The binder covers a largely helical surface of a cysteine-rich repeat protein from Betaproteobacteria, where nonpolar side chains lie among polar and charged ones. It is a nanobody, with the variable loops CDR1, CDR2 and CDR3. All structures and binding effects described here are computed, not measured.

Target: MKILIYLFLGLGQFVIQTAWANDAACFSIHDPDRKNVCLAMSKKQNSYCYSVKDHDTKNMCLANVMAQQSYCHSIKSHDMKQQCLAQVK

Starting binder: QVQLQESGGGLVQAGGSLRLSCAKSGRNSFSFQMGWFRQAPGKEREFVAAIDLYDRSTNYADSVKGRFTILRDKGMNTAYLQMNSLEPEDTAVYYCAAGYDDDTRLSAFRFWGQGTQVTVSS

The predicted pose of the binder on its target:
């Protein structure tokens, strides 16, 4: 077992968990809107926010990924808008 | 990065109550749910309770149903765990957690606090 780790350094094999693990938890999410938010936040890519179907969830996603409070003001739910405004700065 | 800070832990006699708080802060700290896990010495971390930010639905482990209540403060990014009728078996480090899933499995939570000790004496 430990010898294989040393041979991995010589053979160039890596455990690719670090790069994959950043997004791996997102792929287990079954709700498509929540999955896309997870991916958008993890990859810092607003394109995943635009795949979100729920209006308020999409704007929460955009506000956070883009770091722009203007998207918070488009949120209709009072609770979600207040959370957005408090956390996006 | 999301920051979670627990408070309210301590020593309490069996039958007593405690209220834990978890403050979520940091830039771009959005999450769909917040919850509590606990870990007793020599045991694996286990789910206690979770609340969904969007629809306020709650989930509880069977071992705490009817005794614990999870609450959320609107607009403050704070979750509370009201623990009543405490038993020695509730003794553990309690961790606040947050994530993007509606699942209560350990893997569904992306962000974790450092934990707060709860000790229930007989």
């Amino acid at each position: 077992m430990k010898i294989l780790i040393y041979l991995f350094l010589g053979l160039g094999q890596f455990v690719i968990q670090t790069a994959w693990a950043n997004d791996a938890a997102c792929f287990s999410i079954h709700d498509p809107d929540r999955k896309n938010v997870c991916l958008a936040m993890s990859k810092k890519q607003n394109s995943y926010c635009y795949s979100v179907k729920d209006h308020d969830t999409k704007n929460m996603c955009l506000a956070n990924v883009m770091a722009q409070q203007s998207y918070c003001h488009s949120i209709k739910s009072h609770d979600m808008k207040q959370q957005c405004l408090a956390q996006v700065k | 990065q999301v920051q979670l800070q627990e408070s309210g832990g301590g020593l309490v006699q069996a039958g007593g109550s405690l209220r834990l708080s978890c403050a979520k802060s940091g830039r771009n700290s959005f999450s769909f749910q917040m919850g509590w896990f606990r870990q007793a010495p020599g045991k694996e971390r286990e789910f206690v309770a979770a609340i969904d930010l969007y629809d306020r639905s709650t989930n509880y482990a069977d071992s705490v149903k009817g005794r614990f209540t999870i609450l959320r403060d609107k607009g403050m990014n704070t979750a509370y765990l009201q623990m009543n009728s405490l038993e020695p078996e509730d003794t553990a480090v309690y961790y606040c957690a947050a994530g993007y899933d509606d699942d209560t499995r350990l893997s569904a939570f992306r962000f974790w606090g450092q934990g707060t000790q709860v000790t229930v004496s007989s």

Numbering is sequential along each chain rather than by an antibody scheme. Each round edits the binder and compares the result with the baseline, the best design so far.

## Round 1: positions 54 and 110

Under Tyr54Val and Arg110Pro, the predicted affinity hardly moves, and the starting design remains the baseline. In CDR2, valine gives up tyrosine's packing against target Met80. In CDR3, proline trades arginine's hydrogen bond to the target Asn22 backbone for packing on Asn22, Ala25 and Cys38. CDR1 also gains contacts, so gains and losses may cancel.

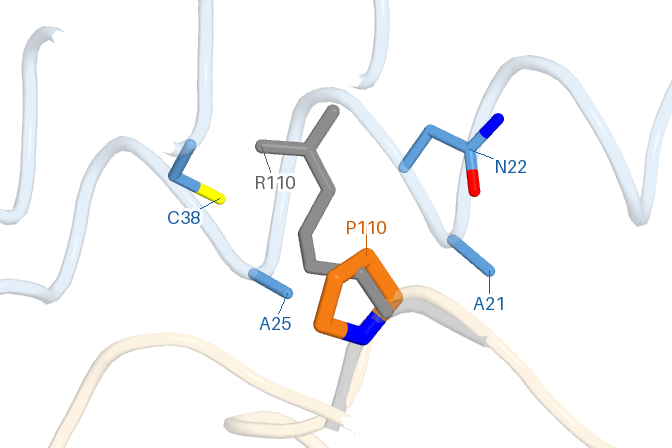
Arg110Pro near target Asn22, Ala25 and Cys38, with the old binder laid onto the new pose (old side chain gray, new orange, target blue). Each close-up shows one of several predicted models, with close polar atoms joined by dashes; some don't hold up in repeat predictions, and the text doesn't count them.

## Round 2: positions 27 and 54

Arg27Leu and Tyr54Trp are modeled together and appear to enhance binding, setting a new baseline. In CDR1, leucine packs against target Lys89, which arginine only grazed, perhaps because like charges repel. The larger tryptophan ring keeps target Met80 and adds Asp56, Thr57 and Met60. Either edit could supply the gain.

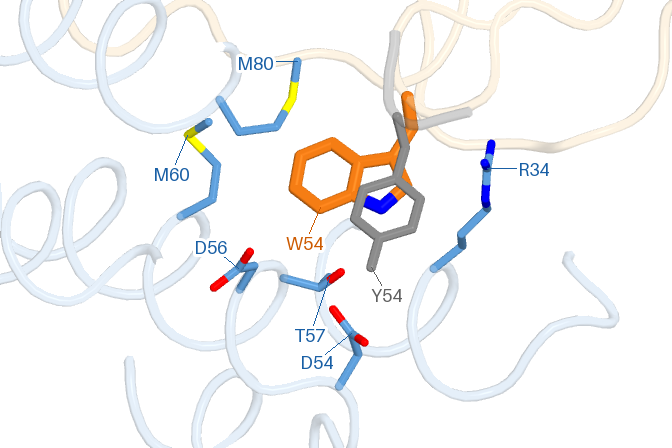
Tyr54Trp beside target Asp56, Thr57, Met60 and Met80.

## Round 3: position 101

In the Asp101Tyr variant, the computed interaction is greatly weakened, and the edit is dropped. Aspartate in CDR3 rests against target Ile29, whereas the tyrosine variant has no reliable pose. The site may lack room for an aromatic ring.

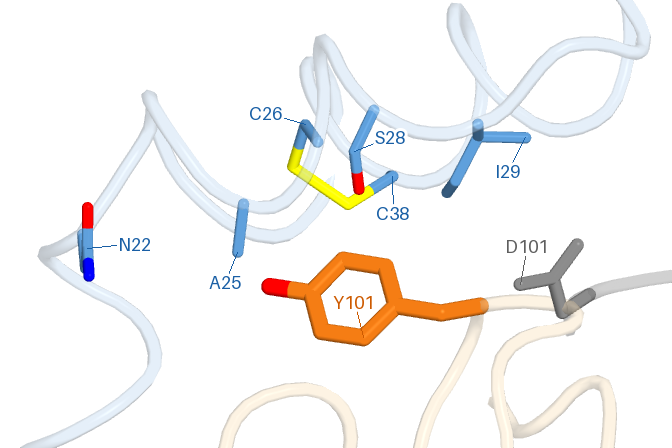
Asp101Tyr near target Ala25, Ser28 and Ile29.

## Round 4: position 110

Under Arg110Glu, the predicted affinity falls, and the baseline stands. Arginine hydrogen-bonds to target Ser42 and the Asn22 backbone, while glutamate only brushes Ala21, Asn22 and Ala25. The shorter, acidic side chain cannot donate those bonds. CDR1 also loses contacts with target Gln87 and Lys89.

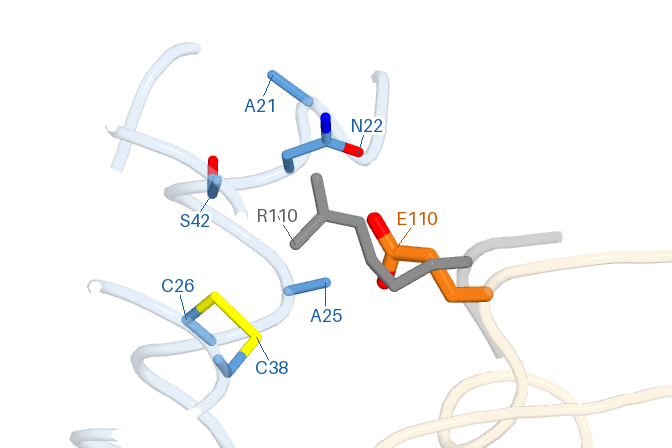
Arg110Glu among target Ala21, Asn22, Ala25 and Ser42.

## Round 5: positions 27 and 28

The model here carries Leu27Tyr and Asn28Leu, which appear to impair binding severely and are not kept. Tyr27 makes no lasting contact with the target, losing Lys89. Leu28 packs on target Met41 and Asn64 but loses Ala67 and the backbone hydrogen bond with Gln87. CDR2 and CDR3 lose contacts too, suggesting a disturbance beyond the edited loop.

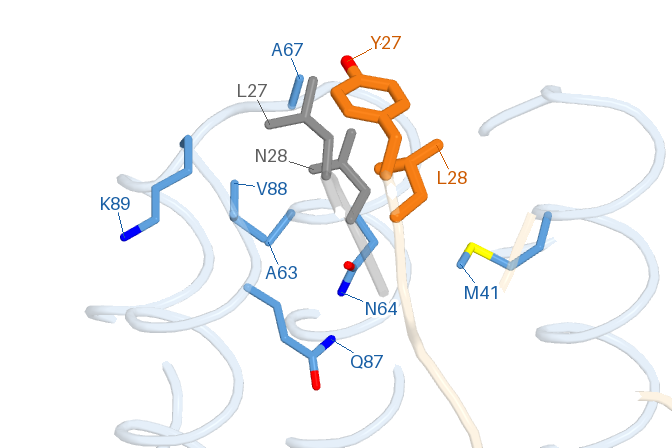
Asn28Leu and Leu27Tyr near target Met41, Asn64, Gln87 and Lys89.

## Round 6: positions 27 and 100

With Leu27Arg and Tyr100Ile, the modeled interaction is much weaker, so both are discarded. Restoring arginine removes the packing on target Lys89. The CDR3 tyrosine spans target Val37, Cys38 and Met41, but isoleucine reaches only Cys38, suggesting that a smaller hydrophobic group cannot cover this patch. Binder Asn28 also loses its hold on target Asn64 and Gln87.

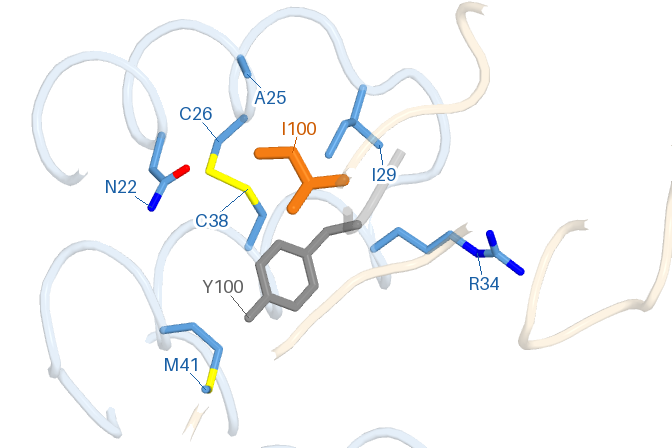
Tyr100Ile beside target Cys38 and Met41.

## Round 7: positions 30 and 54

Phe30Asp and Trp54Asn send the predicted affinity sharply downward, and the baseline is unchanged. Phe30 in CDR1 packs on target Val37 and Met60, and Trp54 also covers Met60. With both rings replaced by small polar groups, no dependable pose emerges, plausibly because this nonpolar surface loses its cover.

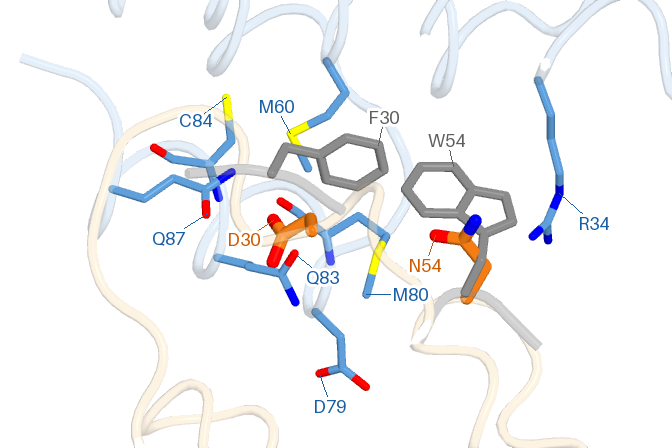
Trp54Asn and Phe30Asp, laid onto the earlier design's pose, near target Met60, Met80 and Gln83.

## Round 8: positions 30 and 54

Modeled next are Phe30Trp and Trp54Phe, which appear to impair binding greatly and are set aside. Both positions stay aromatic, yet the variant has no trustworthy pose to replace the packing around target Met60. Ring size and shape may matter, though the two edits cannot be separated.

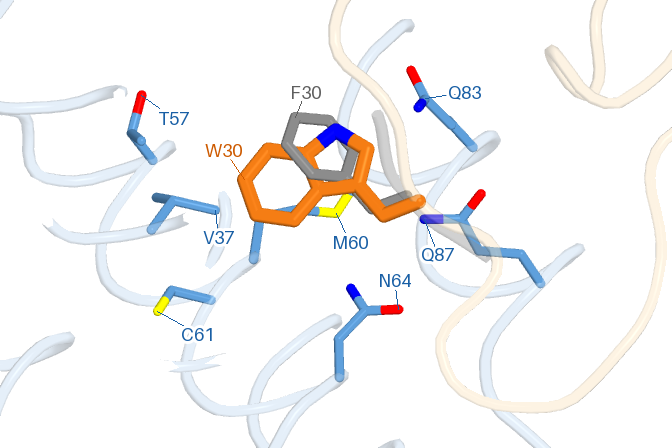
Phe30Trp among target Val37, Met60 and Asn64.

## Round 9: position 110

In the Arg110Val variant, the computed interaction is weakened, and arginine stays. Valine merely skims target Ala25 and forms neither hydrogen bond to Asn22 or Ser42. Unlike the proline in round 1, it offers little packing in exchange.

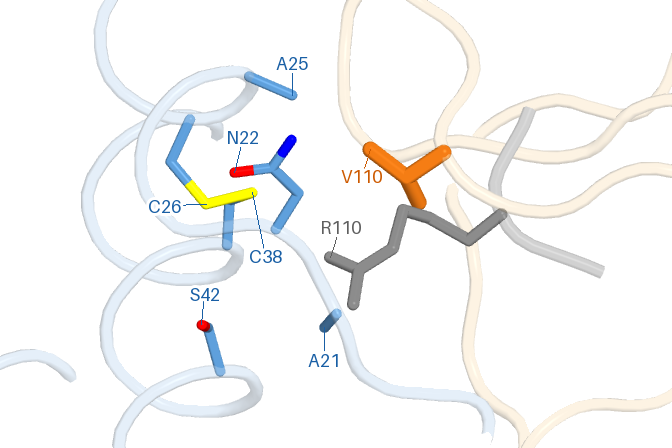
Arg110Val near target Asn22, Ala25 and Ser42.

## Round 10: positions 30 and 110

Under Phe30Gln and Arg110Val, the predicted affinity drops steeply, and neither is retained. No reliable pose is found. Because Arg110Val alone does less harm, the extra loss points to Phe30Gln, whose polar amide is probably a poor partner for target Val37 and Met60.

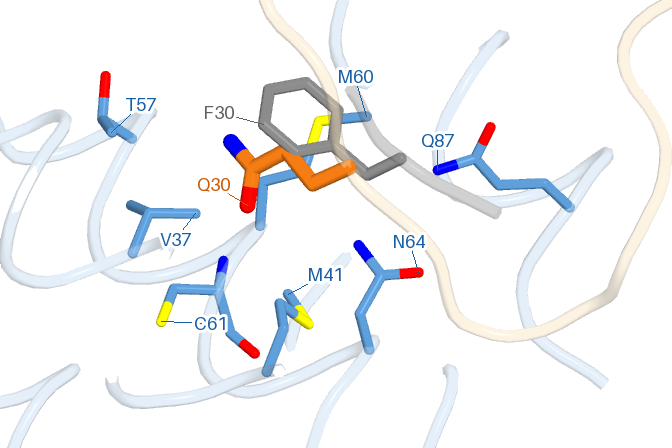
Phe30Gln near target Val37, Met60 and Asn64.

## Round 11: positions 27 and 54

Together, Leu27Tyr and Trp54Val appear in the model to enhance binding, and the pair enters the baseline. Tyr27 packs on target Lys89, while Val54 gives up tryptophan's broad packing and only grazes Arg34 and Met80. Binder Asn28 and Asp101 gain hydrogen bonds with the target Lys89 backbone and Arg34, respectively, which may outweigh that loss. A large residue at 54 is evidently dispensable, and Asn28Leu becomes the likelier cause of the round 5 result.

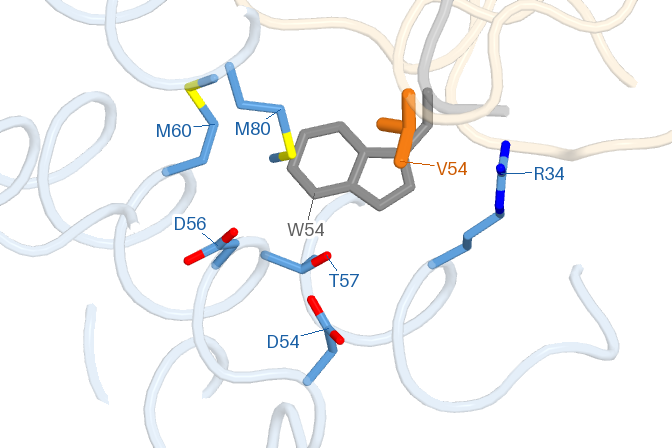
Trp54Val near target Arg34, Thr57, Met60 and Met80.

## Round 12: positions 30 and 32

With Phe30Trp and Phe32Leu, the modeled interaction is greatly weakened, and the baseline holds. Trp30 adds target Cys61 to its packing but loses the backbone hydrogen bond to Asn64. Leu32 keeps target Arg34 and Val37 but not Thr57. Binder Asn28 and Ser29 also lose hydrogen bonds, so the altered side-chain sizes may unseat CDR1.

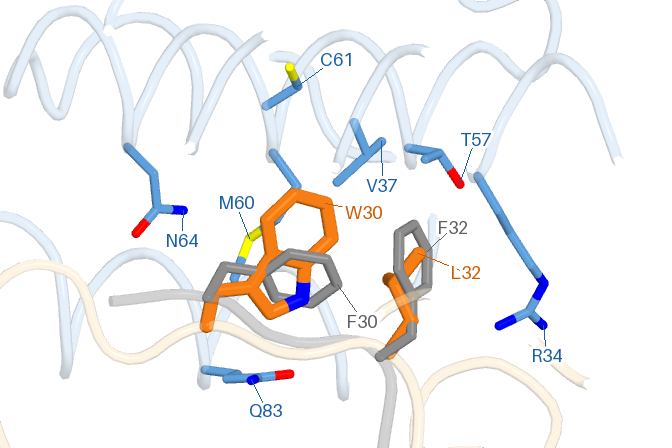
Phe30Trp and Phe32Leu against target Arg34, Val37, Thr57, Met60 and Cys61.

## Round 13: positions 27 and 29

Tyr27Glu and Ser29Ala move the predicted affinity far downward and are rejected. Glutamate finds no stable contact, despite the opposite charge of target Lys89. Alanine loses serine's backbone hydrogen bond to target Asn64. Between them, binder Asn28 loses its bonds to Gln87 and Lys89, suggesting that this stretch of CDR1 works as a unit.

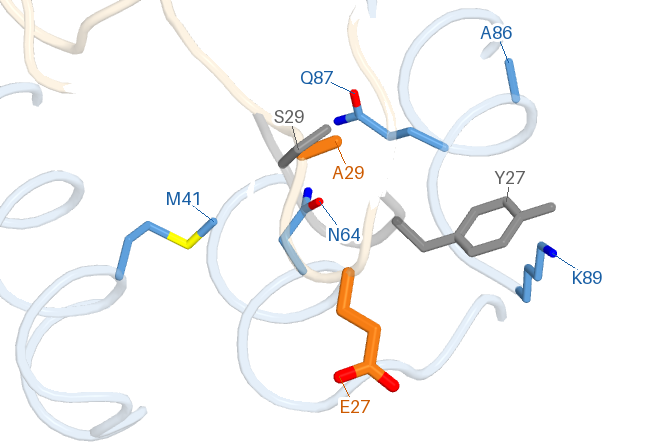
Ser29Ala and Tyr27Glu near target Asn64, Gln87 and Lys89.

## Round 14: positions 30 and 100

This model combines Phe30Glu and Tyr100Phe, which appear to impair binding heavily and are not adopted. The variant has no dependable pose. Placing a charge against target Val37 and Met60 seems more disruptive than removing a hydroxyl from the ring over Cys38 and Met41, but neither edit is tested alone.

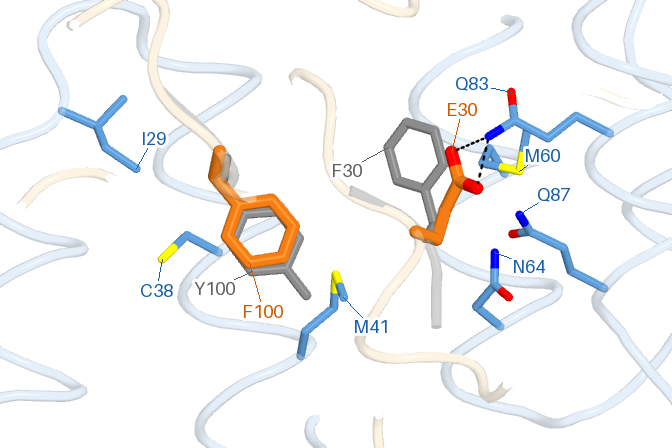
Tyr100Phe and Phe30Glu near target Cys38, Met41, Met60 and Asn64.

## Round 15: positions 29 and 101

In the variant with Ser29Asn and Asp101Ser, the computed interaction is strengthened, and it becomes the baseline. Asn29 retains the backbone hydrogen bond to target Asn64. Ser101, compact like aspartate, retains packing on target Ile29 and the backbone bond to Arg34. These unchanged contacts do not explain the gain.

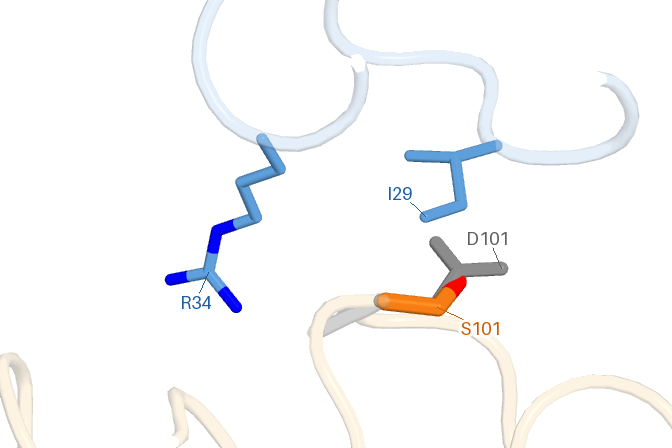
Asp101Ser beside target Ile29 and Arg34.

## Round 16: position 52

Under Asp52Glu, the predicted affinity moves upward, and the edit joins the baseline. This CDR2 position keeps its salt bridge with target Arg34, using a side chain one carbon longer. Binder Arg56 loses its salt bridge with target Asp79, but CDR3 gains hydrogen bonds, from Arg105 to target Ser28 and from Ser107 and Arg110 to Asn22. The extra reach may let CDR3 settle more closely.

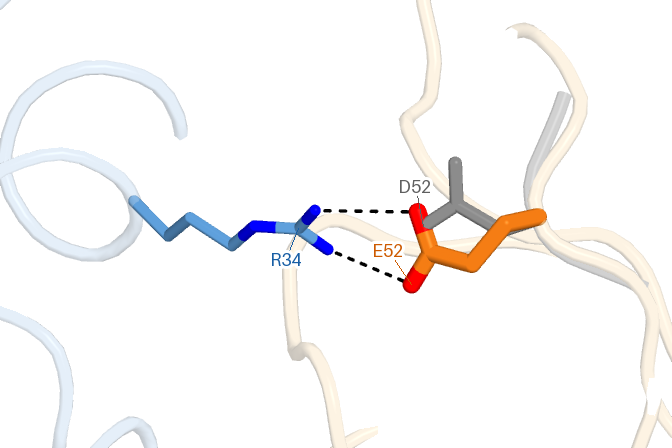
Asp52Glu and target Arg34, with the old binder laid onto the new pose.

## Round 17: positions 53 and 110

Leu53Phe and Arg110His, modeled together, appear to impair binding severely and are dropped. Phe53 packs on target Met60, Met80 and Gln83, where leucine had no lasting contact. His110 packs on target Ala25 and Cys38 but forfeits arginine's salt bridge with Asp23 and hydrogen bonds with Asn22 and Ser42. The pose shifts, and the added packing apparently fails to compensate.

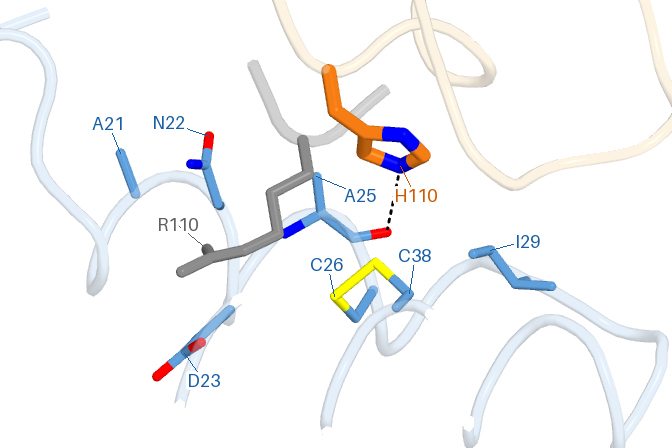
Arg110His among target Asn22, Asp23, Ala25 and Cys38.

## Round 18: positions 28 and 106

With Asn28His and Leu106Tyr, the modeled interaction is weakened, and the baseline remains. His28 preserves asparagine's contacts and adds target Val88. In CDR3, Tyr106 only brushes target Asn22, as leucine does. The contacts leave the decline unexplained.

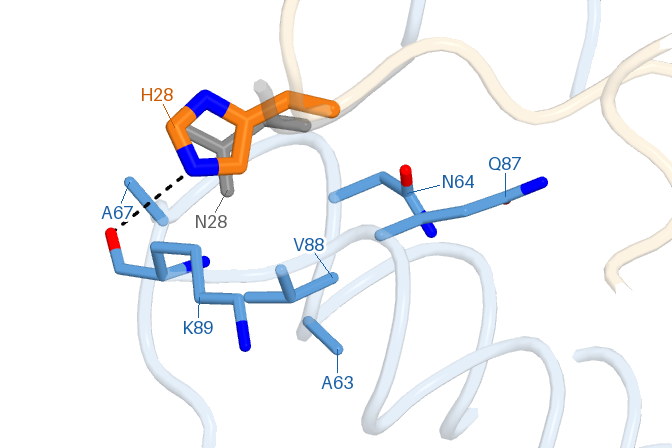
Asn28His near target Asn64, Ala67, Gln87, Val88 and Lys89.

## Round 19: positions 54 and 110

Val54Glu and Arg110Ala lower the predicted affinity, and neither is kept. Glu54, like valine, scarcely meets target Met80. Ala110 loses the bonds to target Asn22, Asp23 and Ser42, while binder Ser107 and Trp112 lose backbone bonds to Asn22 and Trp20. Removing arginine is the likelier cause, given rounds 4 and 9.

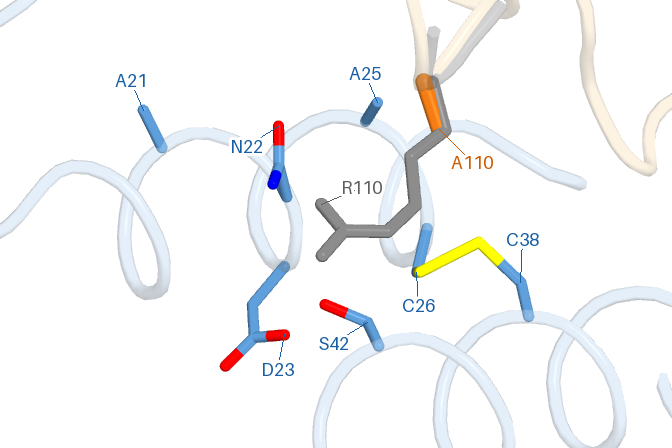
Arg110Ala near target Asn22, Asp23, Cys38 and Ser42.

## The resulting design

The best design is the round 16 baseline, which differs from the start by Arg27Tyr, Ser29Asn, Asp52Glu, Tyr54Val and Asp101Ser. It is predicted to bind far better, with a confidently modeled interface. Its framework also contributes, with Met76 and Asn77 bonding to target Gln87, and Tyr95 and Trp112 packing on Trp20.

Final binder: QVQLQESGGGLVQAGGSLRLSCAKSGYNNFSFQMGWFRQAPGKEREFVAAIELVDRSTNYADSVKGRFTILRDKGMNTAYLQMNSLEPEDTAVYYCAAGYSDDTRLSAFRFWGQGTQVTVSS

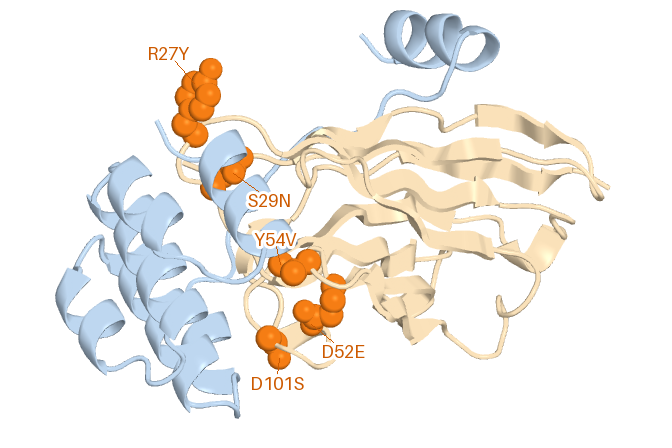
The whole final complex, with the target pale blue, the binder pale orange and side chains that differ from the start as orange spheres.

## What this target wants

The predictions favor aromatic cover of the nonpolar patch around target Val37, Cys38, Met41 and Met60, supplied by binder Phe30, Phe32 and Tyr100. Every variant altering these rings fares far worse, although each carries a second edit. Polar or charged replacements for Phe30 are particularly worth avoiding.

Around that patch, the models favor tyrosine or leucine at binder position 27 against target Lys89, and asparagines at 28 and 29, with backbone bonds to Asn64 and Gln87. They prefer glutamate over aspartate at 52 opposite target Arg34, a compact residue such as serine at 101 beside Ile29, and arginine at 110 to engage Asn22, Asp23 and Ser42. Tyrosine at 101 and glutamate or valine at 110 each reduce predicted binding on their own.

Position 54 needs no bulk, since valine serves alongside Tyr27. Added packing often accompanies weaker predicted binding when polar contacts are lost, so the models favor edits that preserve the hydrogen bonds of CDR1 and CDR3.